Target: Anti-sigma factor antagonist, from Methylococcales (possibly one domain of it): MKIQIKTINGILFLVLEENRLDCRLAIDFKDKVSELVAEGSRLIILDLSAVDFIDSSGIGCLVTSLKLLGPQGRIVIWGLKAPVESMFKLTRMDRVFKLCSSEEQALQAVLN
Starting antibody, heavy and light variable domains: VH: EVQLQESGTELVKPGASVKISCKASGYTSTDSVSHWVKQRPEQGLEWIGYIIDYSGYTKYNEKFKVKATLTADQSSSTAYMQLNSLTSEDSAVYFCKRGFPPLPGIEYWGQGTTLTVSS VL: DIELTQSPSSLSASLGGKVTITCKASQDIHNFVGWYQHKPGKGPRLLIHYSDILGPGIPSRFRGSGSGRDYSFSISNLEGGDIATYYCLQSFNHGTFGGGTKLEIK

A model of the two together, with the target as the first chain:
């Protein structure tokens, strides 16, 4: 799984450099989030701007990742391409995840 | 300030089991992660595993996957490690490391539990 | 599993001197490296986290650096209290300690 990872001031910045978030990557992604949670991460800004496609497994791994973060944890997503954003709306996951149009907006949202 | 108190020194026979505790005081949040570490004088430090206390999610070093079982009791702010089928190889000092809530660079260590397995 | 090769395994240095310890990972660990001091009868003490950030209450004579697979840790102005074993720990995937470096001061 191709992913850029950095931590700045307690905020975890993840950039998924894959074209698809599907059943193959979903397990790897959830496992990486569990390791980062064990390291101390609770606030995640997830950049999905490279992702062209997401399926139910990909949506499921994001929900599982949110649960792993616990009650004080947050995932803010930005950079969704139209097909992926449509999947979030179709599954009503736009009501579960905060979706932003920029990294700056995502940073403000994760801190509030 | 958070303080971690581990169970005291244990002297046990081969084949027995032991349950080591790591209780936090000065903090009551359920949002914690607990790591366990084995220390033998000539073999350094070994990571055993972690538990995400509020979800029960566990991850183990493969070497310890059969030997160790990690649990947590949120109501008492206590993490546990059970070691089964004890042998002399299990004689070591065992440390817990916990975060409350976990933040990068903010961690607390127990004083260590000395386990001696002798016939 | 990610392997950490810590060098050297032991060091001898003078009071007021400087020592450097290195830690090489088998793969990129994205700065998820901590450096720990361990003395007999005590729990490990976090000195440096995220490659180069001082832990709470840690004096600046302790320093960390590095990226990717290659990380370094140094202690300047050595004091008698620095006699200990030092470990790197990667936390990018599970946890893996380096083999340790025993520091003696003469």
């Amino acid at each position: 799984m191709k992913i850029q990872i950095k931590t700045i001031n307690g905020i975890l910045f993840l950039v998924l450099e894959e074209n698809r978030l599907d059943c193959r990557l979903a397990i790897d992604f959830k496992d990486k989030v569990s390791e980062l949670v064990a390291e101390g991460s609770r606030l995640i800004i997830l950049d999905l701007s490279a992702v062209d496609f997401i399926d139910s497994s990909g949506i499921g791994c994001l929900v599982t990742s949110l649960k792993l973060l616990g009650p004080q944890g947050r995932i803010v997503i930005w950079g969704l391409k139209a097909p992926v954003e449509s999947m979030f709306k179709l599954t009503r996951m736009d009501r579960v995840f905060k979706l932003c149009s920029s990294e700056e907006q995502a940073l403000q949202a994760v801190l509030n | 300030e958070v303080q971690l108190q581990e169970s005291g020194t244990e002297l046990v026979k081969p084949g027995a089991s032991v349950k080591i505790s790591c209780k936090a005081s000065g903090y009551t949040s359920t949002d914690s992660v607990s790591h366990w570490v084995k220390q033998r004088p000539e073999q350094g430090l070994e990571w055993i595993g972690y538990i995400i206390d509020y979800s029960g999610y566990t991850k183990y070093n493969e070497k310890f996957k059969v030997k160790a079982t990690l649990t947590a009791d949120q109501s008492s702010s206590t993490a546990y490690m059970q070691l089964n089928s004890l042998t002399s190889e299990d004689s070591a000092v065992y440390f817990c490391k916990r975060g409350f809530p976990p933040l990068p660079g903010i961690e607390y260590w127990g004083q260590g539990t000395t386990l001696t397995v002798s016939s | 599993d990610i392997e950490l090769t810590q060098s050297p395994s032991s060091l001898s240095a003078s009071l007021g001197g400087k020592v450097t310890i290195t830690c090489k990972a088998s793969q990129d660990i994205h700065n998820f490296v901590g450096w720990y001091q361990h003395k007999p009868g005590k729990g490990p003490r976090l000195l440096i986290h995220y490659s180069d950030i001082l832990g709470p209450g840690i004096p600046s004579r302790f320093r960390g650096s590095g990226s990717g697979r290659d990380y370094s840790f140094s202690i300047s102005n050595l004091e008698g209290g620095d006699i200990a074993t030092y470990y790197c720990l990667q936390s990018f995937n599970h946890g893996t300690f380096g083999g340790g470096t025993k520091l003696e001061i003469k």
No structure or outcome here is measured: each is a computer's estimate, and each effect on binding is judged from how a structure prediction model rated the interface. Residues are numbered straight along each chain as shown.

Q: The starting design is the first incumbent. In the first light-chain loop, CDR-L1, the swap H30Q trades an imidazole ring for a flexible, uncharged amide. What happens to computed binding?

A: It goes up sharply, and Q30 is carried forward. Light H30 only grazes target I3 and I5, two strand residues. Light Q30 hydrogen-bonds through its side chain to the backbone of both and packs against Q4 between them. Those new bonds are the likely reason, since the mutant also loses contacts: heavy Y57 drops a hydrogen bond to target S34, and light F92 no longer packs against I5 and K32.

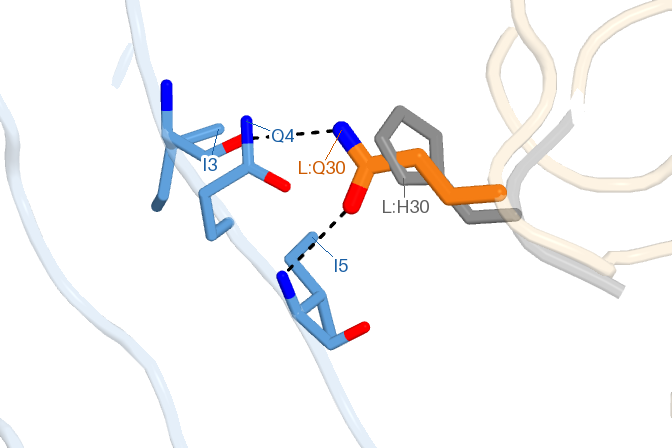
Light H30Q beside target I3, Q4 and I5, with the old side chain in gray, the new one in orange and the target in blue. Dashes in these pictures mark polar contacts in a single prediction; a bond that most other predictions lack is treated as absent in the text.

Q: Next come two swaps together on the Q30 incumbent: heavy H35Y in CDR-H1 and light Y50M in CDR-L2. One brings in a larger aromatic ring, the other removes one. Up or down?

A: Computed binding drops sharply, so the incumbent stays. In it, the heavy H35 side chain hydrogen-bonds to the backbone of target A38 and packs there, while light Y50 does the same at T7. The mutant has no reliable predicted placement against the target, so its contacts can't say which swap does the harm.

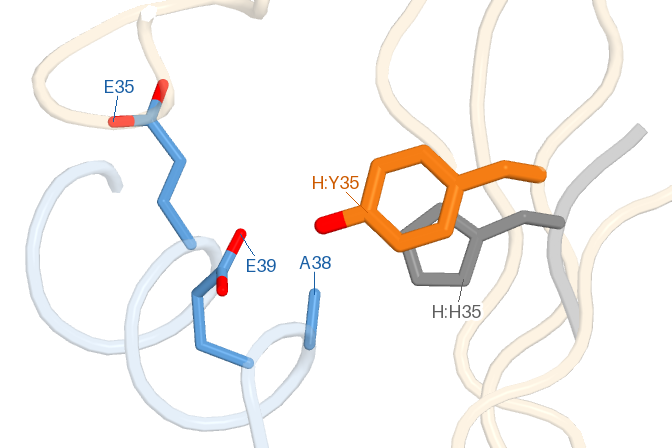
Heavy H35Y near target E35, A38 and E39.

Q: Now four swaps at once: heavy D31E in CDR-H1, heavy Y50W in CDR-H2, light Q30I in CDR-L1 and light Y50G in CDR-L2. Does the incumbent survive?

A: It does, because the mutant's computed binding falls a long way. Heavy D31 has a salt bridge with target R42; E31 loses it and packs against G70 and P71. Heavy W50 still packs against S34, E35 and A38 but gives up tyrosine's hydrogen bonds to S34 and E35. Light I30 merely brushes I5, and light G50 has no lasting contact. Losing so much hydrogen bonding may explain the fall, though the four effects can't be separated.

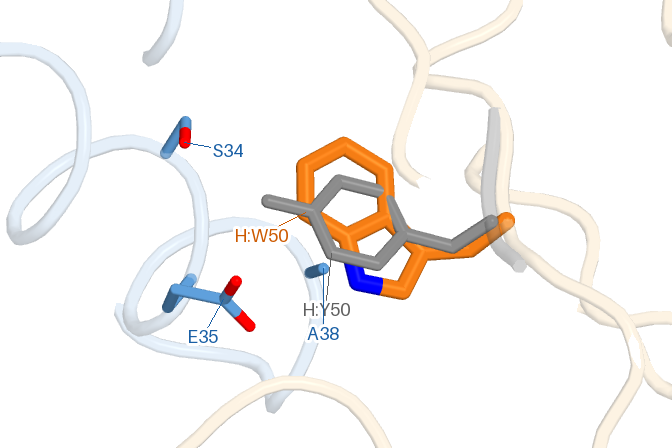
Heavy Y50W against target S34, E35 and A38.

Q: Another four: heavy Y50I and Y57N in CDR-H2, heavy P101A in CDR-H3 and light Y50K in CDR-L2. Two tyrosines shrink, a proline is trimmed and a positive charge arrives. What follows?

A: A sharp loss of computed binding follows, and the incumbent is unchanged. At stake are heavy Y50's bonds and packing at target S34, E35 and A38, heavy Y57's hydrogen bond to D31 and packing on S34 and L68, heavy P101's packing on R42, and light Y50's hold on T7. The model doesn't settle on a placement for this mutant, so the contacts leave the cause open.

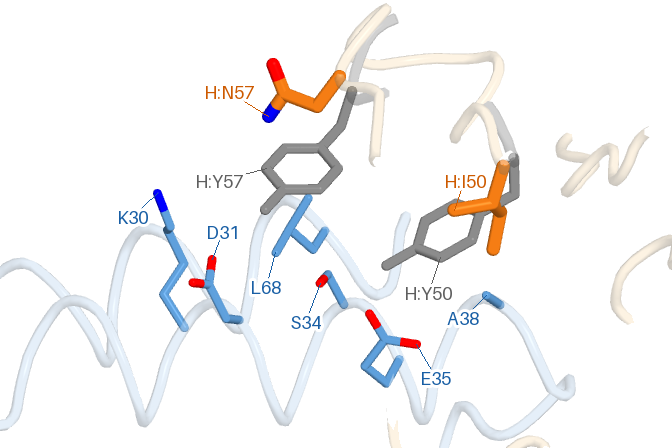
Heavy Y50I and Y57N, laid onto the earlier design's pose, near target K30, D31, S34, E35, A38 and L68.

Q: A single swap follows in CDR-H2, heavy Y54W, one aromatic for a bigger one. How does it fare?

A: Computed binding goes up, and W54 joins the incumbent. Heavy Y54 hydrogen-bonds to the backbone of target L68 and L69 and packs against L68, L69 and G70. Heavy W54 keeps the bond at L68 but not at L69, and now packs against V37, R42 and L69. Its larger ring system probably covers more of the surface between helix and loop, which would make up for the lost bond.

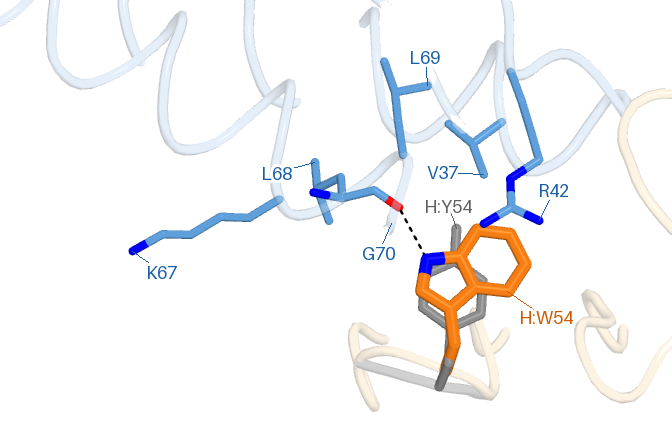
Heavy Y54W over target V37, R42, K67, L68, L69 and G70.

Q: Heavy Y50F in CDR-H2 removes a hydroxyl, while light F92W in CDR-L3 enlarges an aromatic. Is the pair a gain or a loss?

A: A gain: computed binding rises, and both swaps are kept. Heavy F50 still packs against target S34, E35 and A38 without tyrosine's hydrogen bonds, and heavy K59 now forms a salt bridge with E35. Light W92 adds packing on I3, I5 and K32 while its backbone keeps a hydrogen bond to K32. The bigger tryptophan plausibly helps on the greasy strand, but the pair was never split.

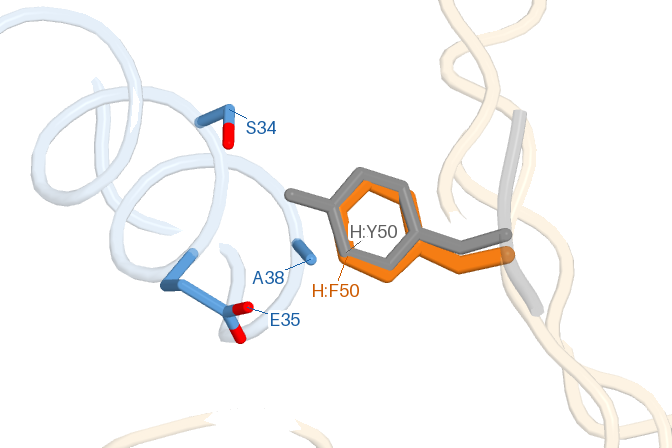
Heavy Y50F against target S34, E35 and A38.

Q: The next mutant carries heavy D31S in CDR-H1, heavy L103F and P104G in CDR-H3, and light F32Y in CDR-L1. Where does computed binding go?

A: Far down, leaving the incumbent in place. Heavy S31 can't replace D31's salt bridge with target R42, and heavy G104 loses the packing P104 has on G10 and G40. Heavy F103 touches G40 as lightly as L103 did. Light Y32 actually gains a hydrogen bond to T7 and packing on E39. The likeliest reason is the lost charge pair and proline contact together, but no one swap can be blamed.

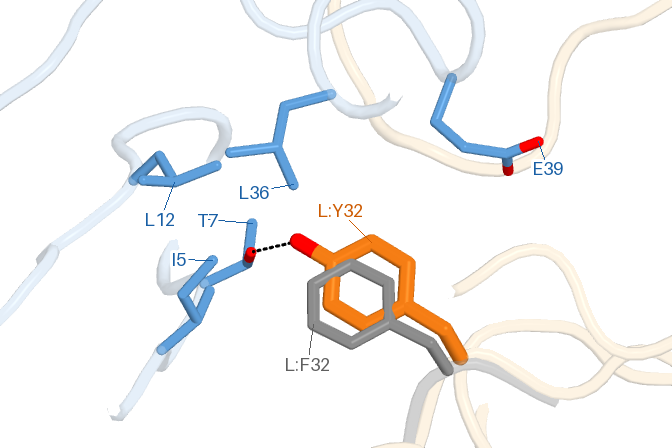
Light F32Y among target I5, T7, L12, L36 and E39.

Q: Heavy S55A in CDR-H2, heavy G99I and P101Q in CDR-H3, and light H94S in CDR-L3 are combined. Better or worse than the incumbent?

A: Better. Computed binding goes up, and all four swaps are carried forward. Heavy I99 packs against target E39 and G40, where G99 has no lasting contact; that added bulk may be the main help. Heavy Q101 gives up P101's packing on G40 and R42, and heavy A55 grazes L68 just as S55 did. Light S94 keeps the hydrogen bond to E35, since the binder's backbone makes it. The salt bridge from heavy D31 to R42 disappears, yet the mutant still comes out ahead.

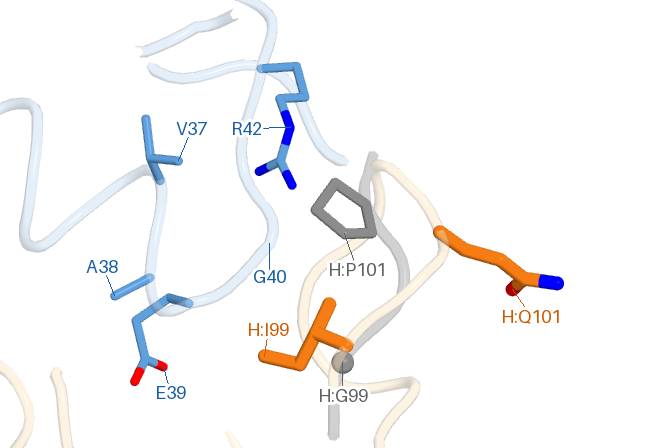
Heavy P101Q and G99I near target V37, A38, E39, G40 and R42.

Q: Heavy G105S in CDR-H3 and light Y50N in CDR-L2 both put in small polar side chains. Do they move the result?

A: Hardly at all; computed binding is level, and the incumbent stays. Light N50 only skims target T7, losing the tyrosine's packing on K6 and T7 and its hydrogen bond to the T7 backbone. Heavy S105 loses a faint contact with E39. Elsewhere, heavy Q101 gains a hydrogen bond and packing at R42, while heavy V33, P102 and L103 each lose a contact. Gains and losses may simply offset each other.

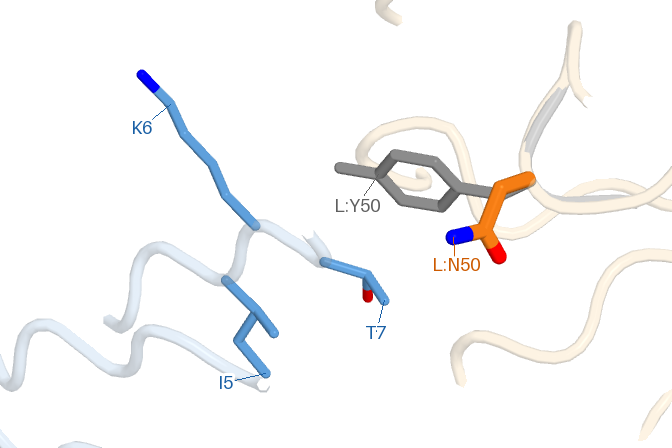
Light Y50N near target I5, K6 and T7.

Q: Heavy L103R in CDR-H3 replaces a greasy side chain with a long, positively charged one. What does that do?

A: Next to nothing: computed binding stays about where it was, and L103 remains. The contact here is a hydrogen bond between the backbones of heavy residue 103 and target G40, and it persists in the mutant. A bond that doesn't involve the side chain probably explains the indifference.

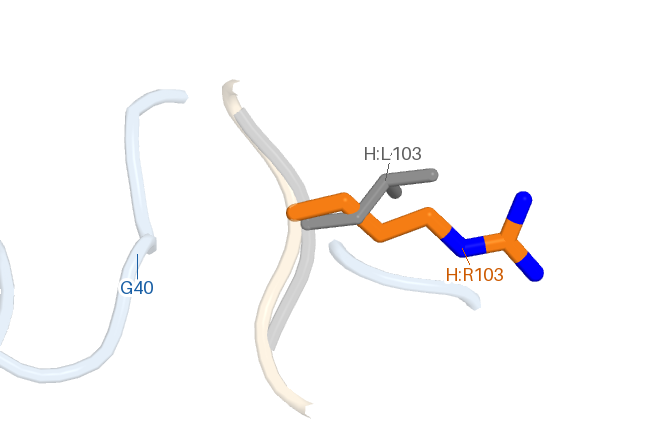
Heavy L103R beside target G40.

Q: Heavy F50M in CDR-H2 swaps a flat aromatic ring for a flexible greasy chain. Is that a fair exchange?

A: No, computed binding goes down, and F50 stays. Phenylalanine packs against target S34, E35 and A38; methionine keeps S34 and A38 but loses E35. Heavy P104 also stops packing on G40. The ring probably fills this patch of helix better than the thinner chain does.

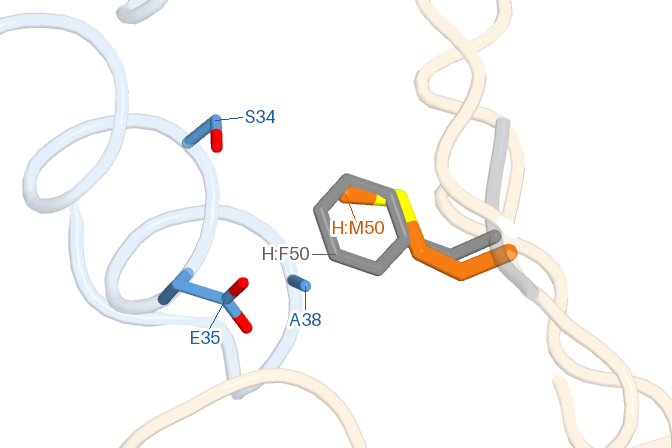
Heavy F50M against target S34, E35 and A38.

Q: Four swaps again: heavy I52S and K59H in CDR-H2, heavy I99L in CDR-H3 and light W92Y in CDR-L3. What becomes of the interface?

A: Computed binding drops sharply, and the incumbent holds. Heavy S52 loses I52's packing on target S34 and V37. Heavy H59 gives up K59's salt bridges with D31 and E35, and heavy L99 only lightly meets the E39 and G40 that I99 packs against. Light Y92 keeps the backbone bond to K32 but not the packing on I3 and I5. Lost greasy contact and lost charge pairing together are a plausible cause, with no way to rank them.

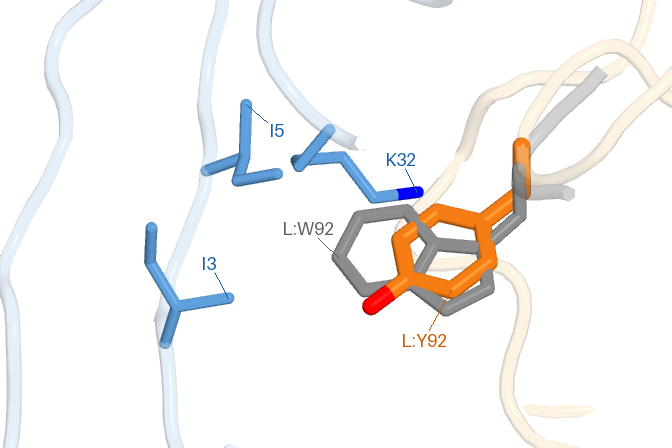
Light W92Y near target I3, I5 and K32.

Q: Light S91N in CDR-L3 exchanges one small polar side chain for a slightly larger one. Any effect?

A: Computed binding barely shifts, and S91 is retained. Serine and asparagine both hydrogen-bond to target E39 and pack against it, which probably accounts for the tie. Around them, heavy K97 gains a salt bridge with E39, but heavy E107, also negative, now lies near it, and heavy V33 loses V37.

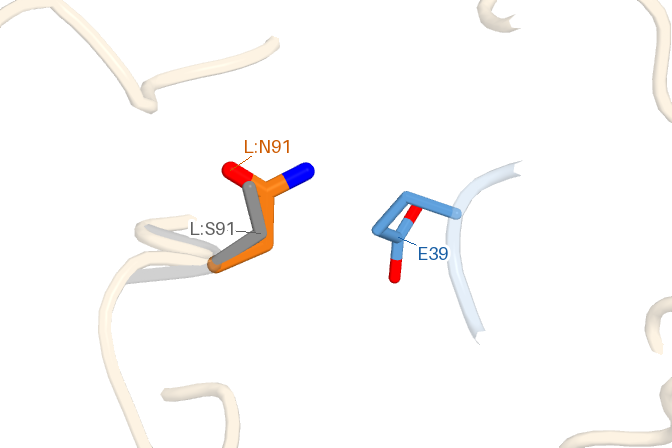
Light S91N facing target E39.

Q: Heavy F50Y returns the hydroxyl in CDR-H2, alongside heavy P104T in CDR-H3, light Y50L in CDR-L2 and light S91D in CDR-L3. Can this mutant displace the incumbent?

A: It can't; computed binding falls sharply. The incumbent's contacts at these sites are heavy F50 on target S34, E35 and A38, heavy P104 on G40 and S41, light Y50 on K6 and T7, and light S91 on E39. The mutant has no dependable placement to compare. One possible factor is that D91 would bring a negative charge towards negative E39.

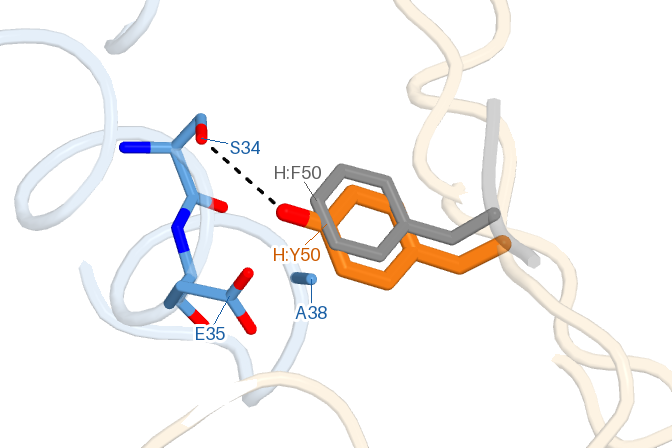
Heavy F50Y near target S34, E35 and A38.

Q: Heavy F50I in CDR-H2, heavy P104A in CDR-H3, light F32Y in CDR-L1 and light Y50N in CDR-L2 are tried together. What is the outcome?

A: A steep fall in computed binding, with the incumbent untouched. Three of the four swaps shrink a side chain that packs on the target: heavy F50, heavy P104 and light Y50. The fourth alters light F32, which packs against I5 and L36. Again the model offers no trustworthy placement, so the contacts don't show which change matters.

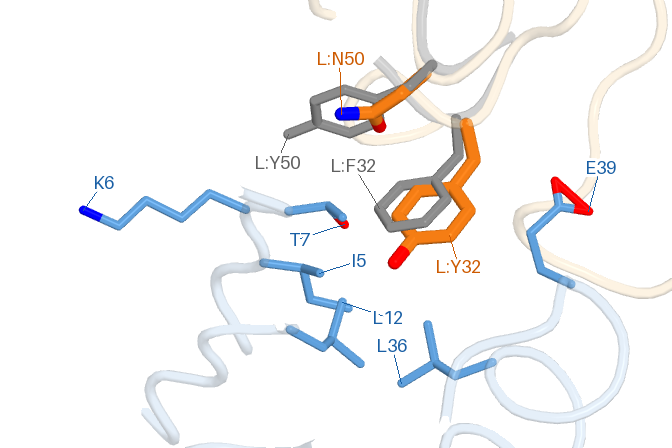
Light F32Y and Y50N near target I5, K6, T7, L12, L36 and E39.

Q: Light S91T in CDR-L3 keeps the hydroxyl and adds a methyl group. Does computed binding respond?

A: Not noticeably, so the incumbent keeps S91. Threonine hydrogen-bonds to target E39 and packs against it just as serine does, and that shared polar contact is the probable reason for the tie.

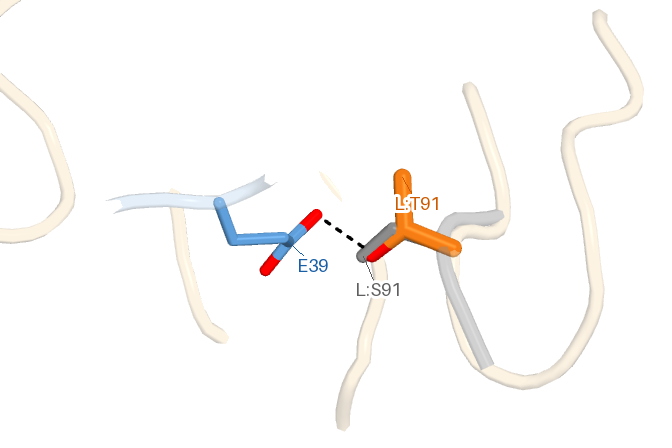
Light S91T facing target E39.

Q: Light Q30L in CDR-L1 and light S91D in CDR-L3 go in together, one removing polarity and the other adding negative charge. How does the incumbent compare?

A: It stays well ahead, as the mutant's computed binding falls sharply. Leucine can't make the side-chain hydrogen bonds that Q30 makes to the backbone of target I3 and I5, and D91 would face E39 with like charge. Either could contribute, but the mutant's placement is too uncertain to tell.

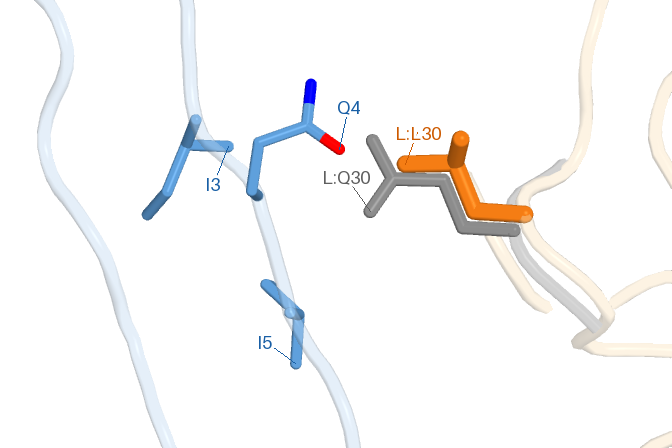
Light Q30L, laid onto the earlier design's pose, near target I3, Q4 and I5.

The best design overall is therefore the mutant that brought in heavy S55A/G99I/P101Q and light H94S, on top of heavy Y50F/Y54W and light H30Q/F92W. It is predicted to bind far better than the start.
Final design: VH: EVQLQESGTELVKPGASVKISCKASGYTSTDSVSHWVKQRPEQGLEWIGFIIDWAGYTKYNEKFKVKATLTADQSSSTAYMQLNSLTSEDSAVYFCKRIFQPLPGIEYWGQGTTLTVSS VL: DIELTQSPSSLSASLGGKVTITCKASQDIQNFVGWYQHKPGKGPRLLIHYSDILGPGIPSRFRGSGSGRDYSFSISNLEGGDIATYYCLQSWNSGTFGGGTKLEIK

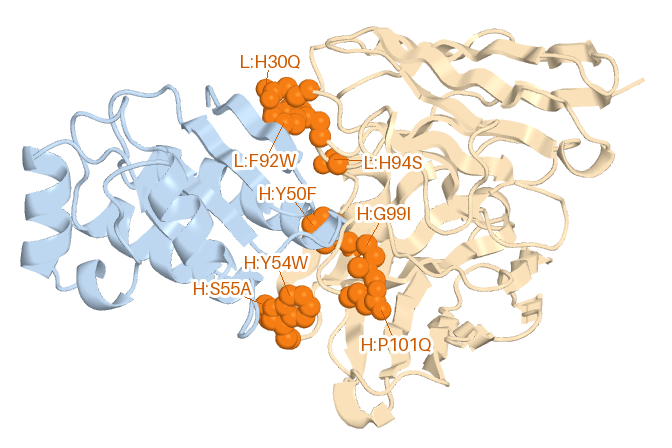
The whole final complex, with the target in pale blue, the binder in pale orange and the side chains that differ from the start as orange spheres.

What does this target want from a binder? At its strand, the predictions favor a polar side chain at light 30 that can hydrogen-bond to the backbone of I3 and I5. Glutamine alone brought a large gain, while isoleucine and leucine appeared only in mutants that lost. Beside it, light 92 seems to suit tryptophan, though that swap was never tested alone.

Along the helix, heavy 50 favors phenylalanine over S34, E35 and A38. Methionine alone is worse, and isoleucine fell in company. Heavy 54 favors tryptophan, reaching V37, R42 and L69. A lysine at heavy 59 suits the acidic D31 and E35, and a greasy isoleucine at heavy 52 suits V37, but their replacements were tested only together.

Near E39, light 91 accepts serine, asparagine or threonine about equally. Aspartate there is best avoided, tentatively, since both mutants carrying it also changed other sites. Heavy 99 seems to gain from isoleucine's bulk. Heavy 103 tolerates arginine, as its backbone makes the contact.

Some cautions are weaker. Replacing heavy P104 or light F32 always coincided with a sharp loss, but never alone. Light Y50 is less clear: asparagine was harmless in one pair and part of a losing set in another. The salt bridge from heavy D31 to R42 looks dispensable, since the best design lacks it. Overall, the predictions favor broad aromatics on the helix, polar groups that reach the strand's backbone, and positive or neutral polar partners for the target's acids.